A phenylalanine near the N terminus of the target stands out on a helical surface rich in leucine, isoleucine and valine. The target is a Borreliella lipoprotein of the complement regulator-acquiring CRASP family, or possibly one domain of it.

Target sequence: MKESFEKILSTIKSVSETSKQLLLDYQNDKNFIKTDVNKLKFHVNTLRNQILEKTMEMEKLAEIITSIKDY

Starting binder: QSLEELLDKAFIVQGRIQLIVDAKLAELIAKRGSGKVKKKAEALLKEIKEVKKQIKEELKKEGDDEAVEKLIKAIAEDEEKIIKAVEKIQ

Structure prediction before any mutation:
Amino acid sequence: MKESFEKILSTIKSVSETSKQLLLDYQNDKNFIKTDVNKLKFHVNTLRNQILEKTMEMEKLAEIITSIKDY
Amino acid sequence: QSLEELLDKAFIVQGRIQLIVDAKLAELIAKRGSGKVKKKAEALLKEIKEVKKQIKEELKKEGDDEAVEKLIKAIAEDEEKIIKAVEKIQ
Repeated sequence: MKESFEKILSTIKSVSETSKQLLLDYQNDKNFIKTDVNKLKFHVNTLRNQILEKTMEMEKLAEIITSIKDY
Repeated sequence: QSLEELLDKAFIVQGRIQLIVDAKLAELIAKRGSGKVKKKAEALLKEIKEVKKQIKEELKKEGDDEAVEKLIKAIAEDEEKIIKAVEKIQ
């Protein structure tokens, strides 16, 4: 993997971790209306689950391709 | 172009989809939040814009590989679905 790609993937992972913490901070803030927080949390979790499914599909394909390459 | 390089590009393009969700979350929190939470959201938005620019520049350097183009097209269909879903979040 190119060094520039490794840096970009590391940044994407860091952004994802920061985004998760940001949602927790927002949820814990007493100044926000709980109904609006719950709606945002629901939509974000739904989209994260859809993205997780696609990521797992790509990881499975990568495993298949790696196993073919070994032969 | 090797299969390993193709997979690396696929993971970069897939990561772009994750950034769309993270950007919408940060945008809404920056708009609705206050104090430290709002400032954290604004900082995250700036970081996301920068890494999206870096991804665009890196993918542009790779040229017209047919396998890369087909992979990017397939992921772009998933990306469009996520963009439309994100636009519905109020």

The binder was a three-helix miniprotein of 90 residues. Each round mutated the template, meaning the best design so far, and was compared with it. All structures and effects on binding described here came from calculation, and none from experiment.

## Round 1: R16Y/E62D

Binder Arg16 had no steady target contact, while Glu62, in a loop, formed a salt bridge with target Lys2. Predicted binding was much weaker, and the template stayed. Tyr16 only grazed target Ile12, and Asp62 kept the bridge, but Glu4 lost its own with target Lys69. A shift of the first helix may have contributed, though neither mutation was isolated.

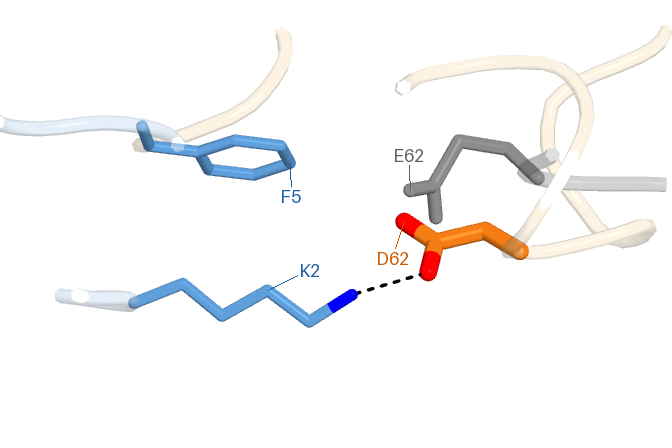
E62D near target Lys2 and Phe5, with the old binder overlaid on the new pose, the old side chain gray, the new one orange and target residues blue. These views use one predicted model apiece and draw its polar contacts as dashes; some don't hold up in repeat predictions, and the text doesn't count them.

## Round 2: L19V

Leu19, in the first helix, packed against target Ile12 and Val15. Predicted affinity was essentially unchanged, so leucine was retained. Val19 reached only target Ile12, which binder Ile55 now also touched, perhaps offsetting the shorter side chain.

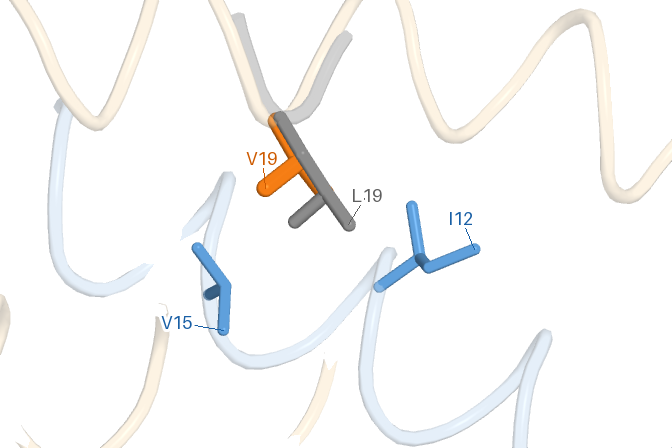
L19V with target Ile12 and Val15.

## Round 3: A10I

Ala10, also in the first helix, made only slight contact with target Met58. The mutation was expected to enhance affinity and entered the template. Ile10 packed against that methionine, probably burying nonpolar surface that a methyl group could not cover. Binder Leu3 also moved from target Ile65 to Ala62, Glu63 and Thr66, and the bridge from Glu4 to target Lys69 was lost.

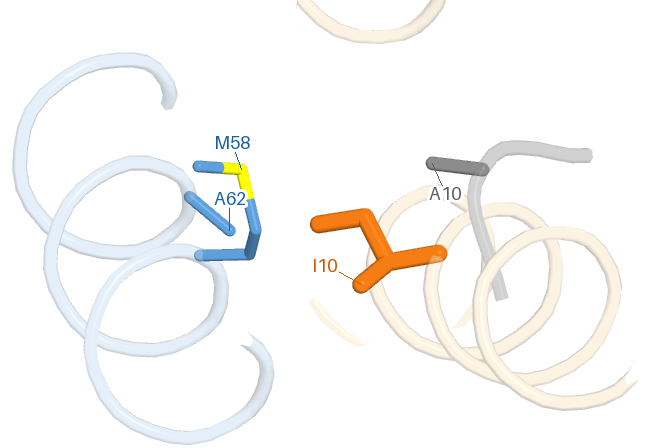
A10I with target Met58 and Ala62.

## Round 4: L3V/K40E

Leu3 lay on target Ala62, Glu63 and Thr66, and Lys40, in the second helix, paired with target Asp25. The calculation disfavored the variant, which was dropped. Val3 settled on target Thr66 and Lys69, Ile10 left target Met58, and Glu40 put a negative charge beside the aspartate. Repulsion and lost packing were both plausible causes.

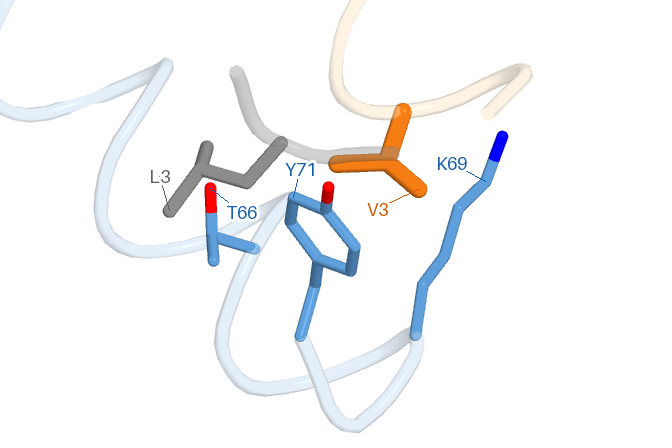
L3V with target Thr66, Lys69 and Tyr71, the old binder overlaid on the new pose.

## Round 5: Q54L/I82L

Gln54 in the second helix rested on target Ile8, and Ile82 in the third on target Ile51. Predicted affinity decreased sharply, and neither mutation was kept. Both leucines held these contacts, and Leu82 added target Leu47, so the local packing did not explain the result. Farther away, binder Leu3, Leu7 and Phe11 each lost a contact.

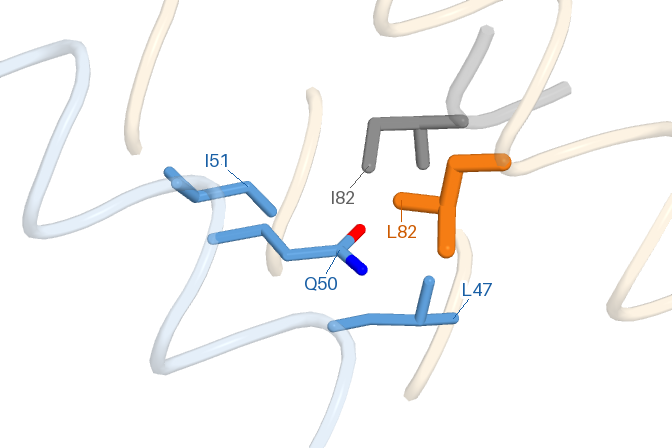
I82L with target Leu47, Gln50 and Ile51.

## Round 6: L25V/A85G

Leu25, in the first helix, spanned target Ser19, Leu23, Leu40 and Val44, while Ala85 in the third brushed target Leu47. By the model, this variant was far less likely to bind, and it was discarded. Val25 retained only target Val44, and Gly85 had no steady contact. Valine was probably too short for this patch, although glycine may also have loosened the third helix.

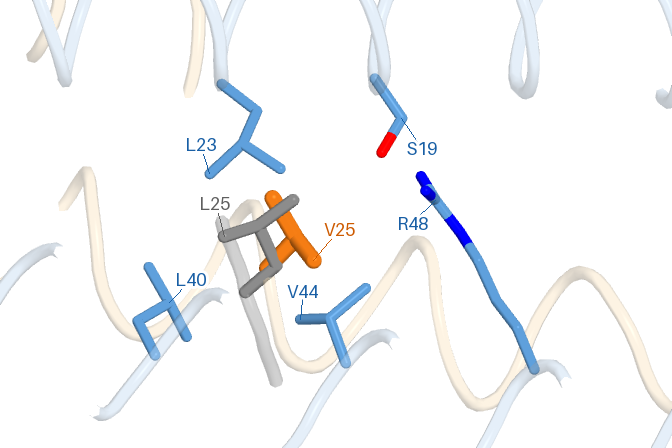
L25V with target Ser19, Leu23, Leu40, Val44 and Arg48.

## Round 7: V21A/G33R

Val21 of the first helix packed on target Leu47, and Gly33, in the following loop, grazed target Phe32. The pair was expected to reduce affinity greatly and was left behind. No reliable pose emerged, so new contacts could not be assigned. Less hydrophobic bulk or a strained turn could have been responsible.

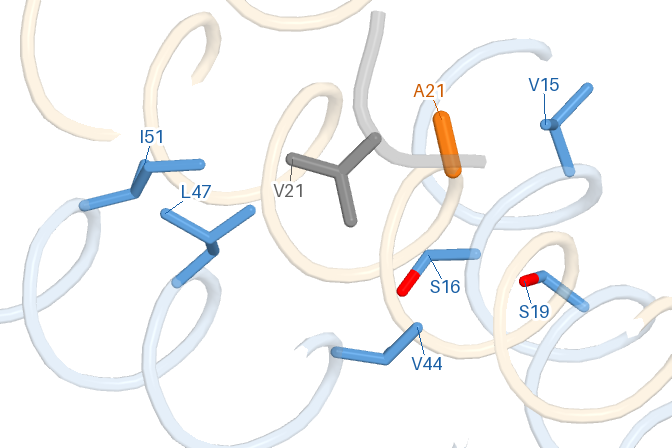
V21A, overlaid on the earlier pose, with target Val15, Ser16, Ser19, Val44, Leu47 and Ile51.

## Round 8: I17Y/L71A

Ile17 in the first helix touched target Ile51, and Leu71 in the third touched target Leu61. Predicted binding weakened greatly, leaving the template in place. Tyr17 kept its partner, whereas Ala71 hardly reached the leucine. That lost packing was the more visible explanation, but the bulky tyrosine could not be excluded.

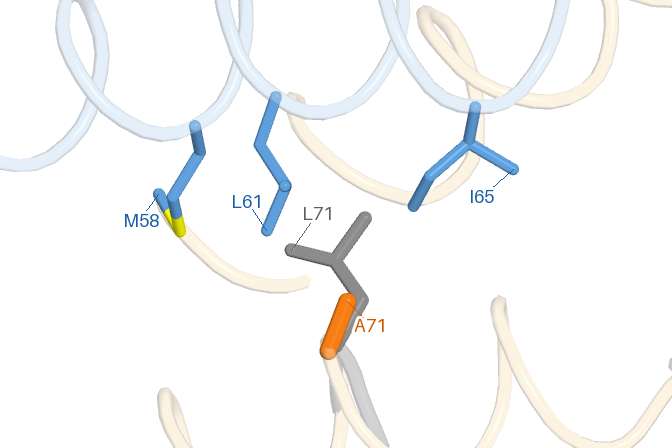
L71A with target Met58, Leu61 and Ile65.

## Round 9: Q1L/L3G

The terminal Gln1 had no lasting contact, and Leu3 covered target Ala62, Glu63 and Thr66. The calculation strongly disfavored the combination, and it was set aside. Leu1 skimmed target Lys69, while Gly3 offered only a backbone hydrogen bond to target Thr66. Binder Leu6, Leu7 and Phe11 also lost contacts, suggesting, as in round 4, that leucine at position 3 helped seat the helix.

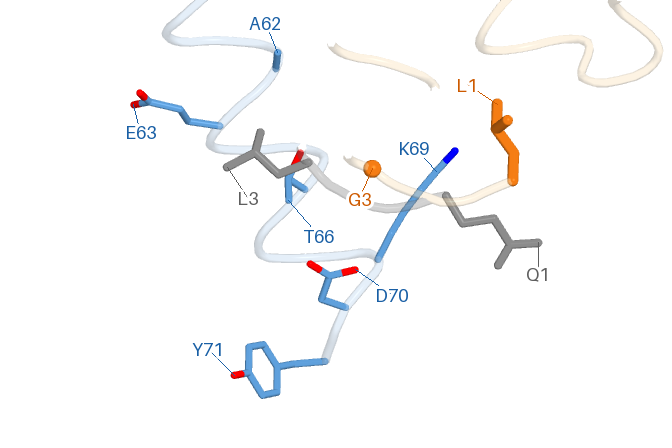
L3G and Q1L with target Ala62, Glu63, Thr66, Lys69, Asp70 and Tyr71.

## Round 10: A26V

Ala26, in the first helix, lightly touched target Leu22. A large decrease in predicted affinity ruled out this mutation. Val26 packed on target Ser19 and Leu22, but binder Ala41 lost that leucine and Asp22 lost target Val15. The branched side chain probably acted as a wedge in a space already well filled.

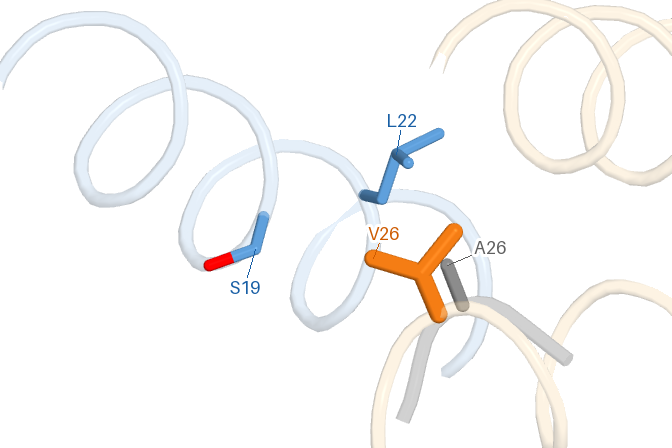
A26V with target Ser19 and Leu22.

## Round 11: Q18E

Gln18, midway along the first helix, lay against target Ile51. Predicted binding was weaker, so glutamine stayed. Glu18 made the same contact with nearly the same shape, which pointed to the cost of placing a charge against a nonpolar surface.

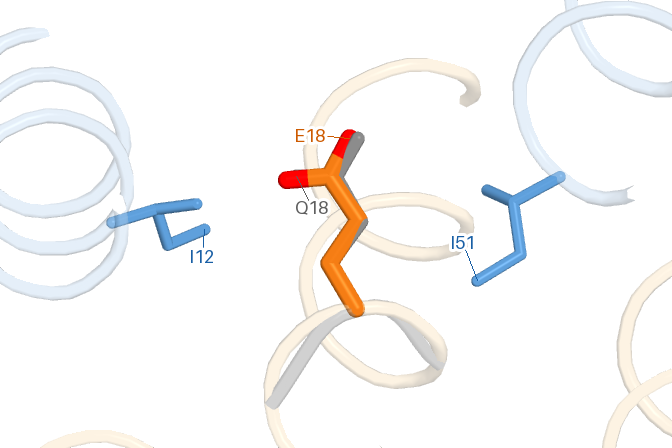
Q18E with target Ile12 and Ile51.

## Round 12: R32N

Arg32, at the end of the first helix, made glancing contacts with target Tyr26, Phe32 and Asp36. The mutation was expected to reduce affinity and was not adopted. Asn32 grazed only the tyrosine. Arginine's reach, and its positive charge near the aspartate, may have mattered despite the light contact.

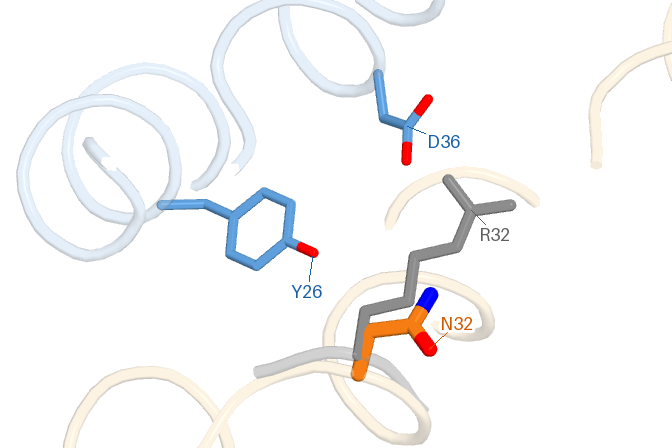
R32N with target Tyr26 and Asp36.

## Round 13: L44T/E62D

Leu44, in the second helix, covered target Val15, Thr18 and Ser19, while Glu62 bridged to target Lys2 and touched Phe5. The model made this variant much less likely to bind, and the template stood. Thr44 contacted target Leu22 instead, Asp62 kept only the bridge, and binder Asp22 lost its hydrogen bond to target Ser19. The small polar threonine likely covered the patch poorly, though E62D, shared with round 1, may have contributed.

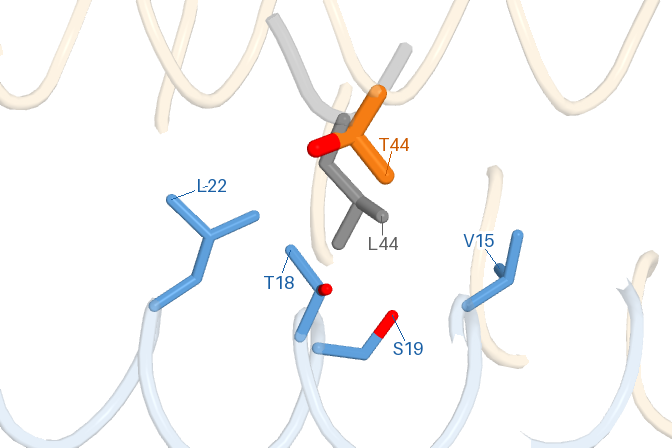
L44T with target Val15, Thr18, Ser19 and Leu22.

## Round 14: G33A

Loop residue Gly33 sat just within reach of target Phe32. Predicted affinity decreased, and glycine was retained. Ala33 and binder Arg32 both packed on target Tyr26, so the contacts did not account for the decline. The turn may have needed backbone angles that suit glycine best, which would also fit round 7.

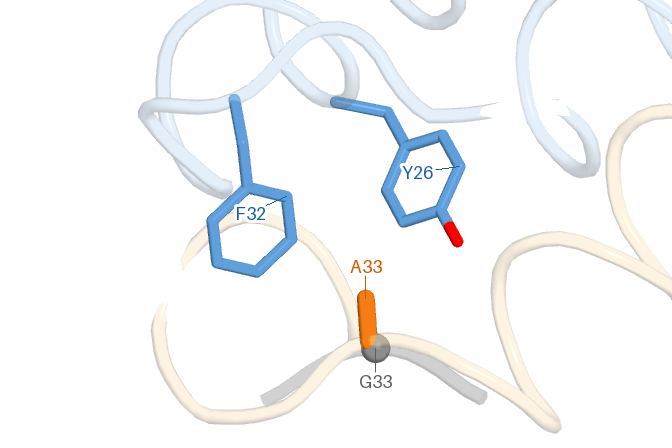
G33A with target Tyr26 and Phe32.

## Round 15: S34W/E62N

Ser34, in the same loop, brushed target Phe32, and Glu62 engaged target Lys2 and Phe5. The pair was heavily disfavored by the calculation and went no further. The pose was too uncertain to interpret. Asparagine cannot form a salt bridge and tryptophan may have crowded the loop, but these explanations could not be separated.

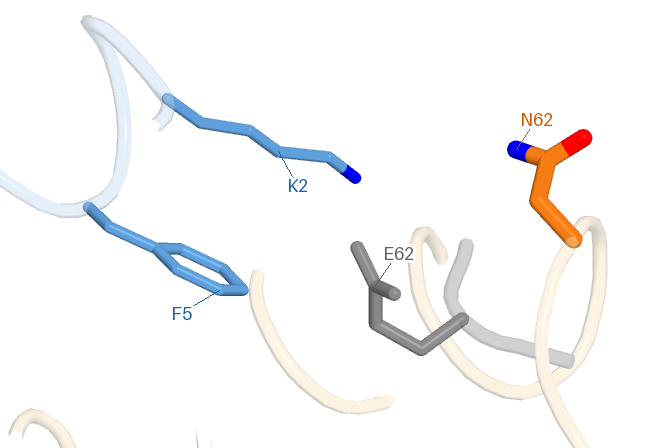
E62N, overlaid on the earlier pose, with target Lys2 and Phe5.

## Round 16: D8G/D78H

Asp8 in the first helix packed on target Met1 and Phe5, and Asp78 in the third on target Lys54. Predicted binding was stronger, and both mutations joined the template. Gly8 only skimmed target Met1, Phe5 and Leu9, while His78 packed on target Ile51 as well as Lys54. Binder Glu4 and Gln14 gained hydrogen bonds to the target backbone at Met1 and Ile51, respectively. Removing either carboxylate from nonpolar surroundings may have helped, but neither mutation was tried alone.

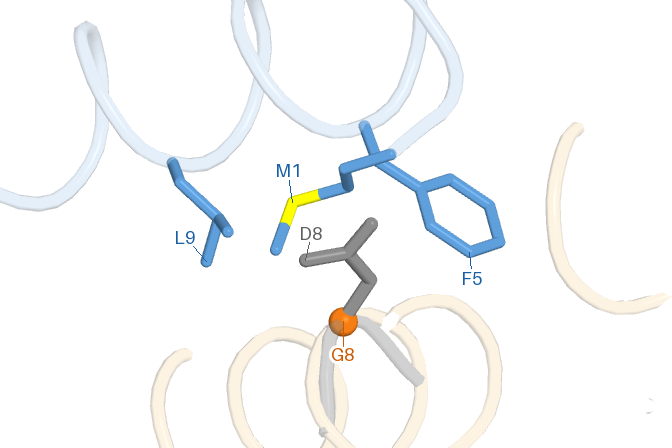
D8G with target Met1, Phe5 and Leu9.

## Round 17: E5T/V37L

Glu5, in the first helix, grazed target Phe5, and Val37, in the second, packed on target Asp25, Tyr26 and Phe32. Predicted affinity increased, and this variant became the template. Both new residues kept the same partners, while binder Arg32 gained packing on target Tyr26 and Leu71 lost target Ala62. Leucine may have fitted the aromatic patch more closely, although the contacts did not show which mutation mattered.

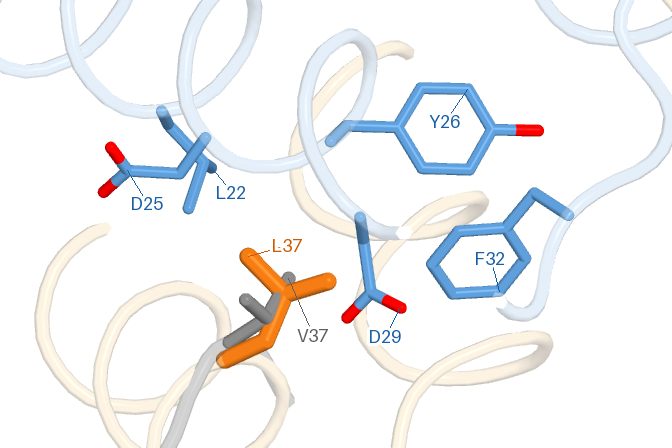
V37L with target Leu22, Asp25, Tyr26, Asp29 and Phe32.

## Round 18: S2K

Ser2, just ahead of the first helix, lightly touched target Thr66. Predicted binding hardly changed, and serine stayed. The new lysine lay near target Lys69, but flexibility and solvent exposure probably softened the repulsion.

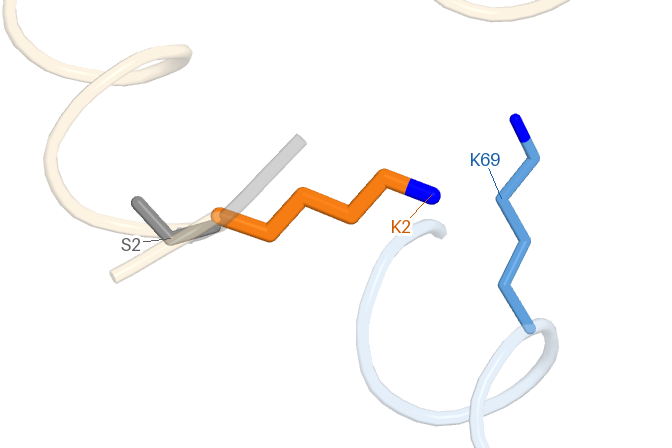
S2K with target Lys69.

## Round 19: K9R/A41L

Lys9 in the first helix rested on target Phe5, and Ala41 in the second on target Leu22. The pair was expected to reduce affinity substantially and was not kept. No dependable pose was obtained. Crowding around the target leucine, as suspected in round 10, was plausible, but the arginine remained a possible cause.

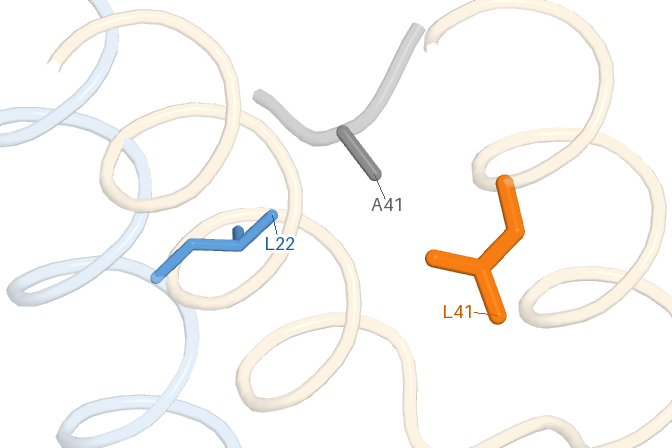
A41L, overlaid on the earlier pose, with target Leu22.

## The resulting design

The best design came from round 17 and carried E5T/D8G/A10I/V37L/D78H. Its predicted binding was much stronger than that of the starting binder, and its interface was modelled with confidence.

Final binder: QSLETLLGKIFIVQGRIQLIVDAKLAELIAKRGSGKLKKKAEALLKEIKEVKKQIKEELKKEGDDEAVEKLIKAIAEHEEKIIKAVEKIQ

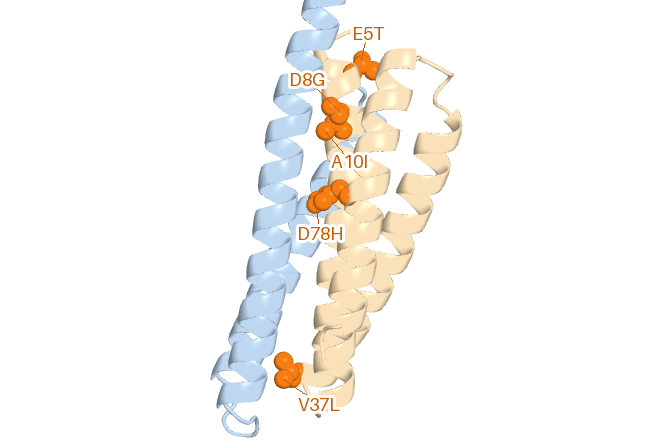
The whole final complex, with the target pale blue, the binder pale orange and the side chains that differ from the start as orange spheres.

## What this target wants

The predictions favored nonpolar side chains sized to each patch. Isoleucine at binder position 10 suited target Met58, the only gain traced to a single mutation. Leucines at 3, 25, 44 and 71 covered the target around Ala62, Val44, Val15 and Leu61, respectively, and Val21 met target Leu47. Shortening any of these was disfavored, though always alongside another mutation. Leu37 against target Tyr26 and Phe32, and Gly8 and His78 in place of aspartates, were favored as parts of pairs.

Among polar residues, the calculations favored keeping Lys40 opposite target Asp25 and Glu62 opposite target Lys2, again on evidence from paired mutations. Single mutations supported a long Arg32 near target Tyr26 and a neutral Gln18 on target Ile51.

The predictions argued against extra bulk beside target Leu22, at binder position 26 and possibly 41, against replacing Gly33 in the turn, and against a negative charge facing target Ile51 or Asp25. An added contact helped in the model only in some settings, apparently those with room to receive it.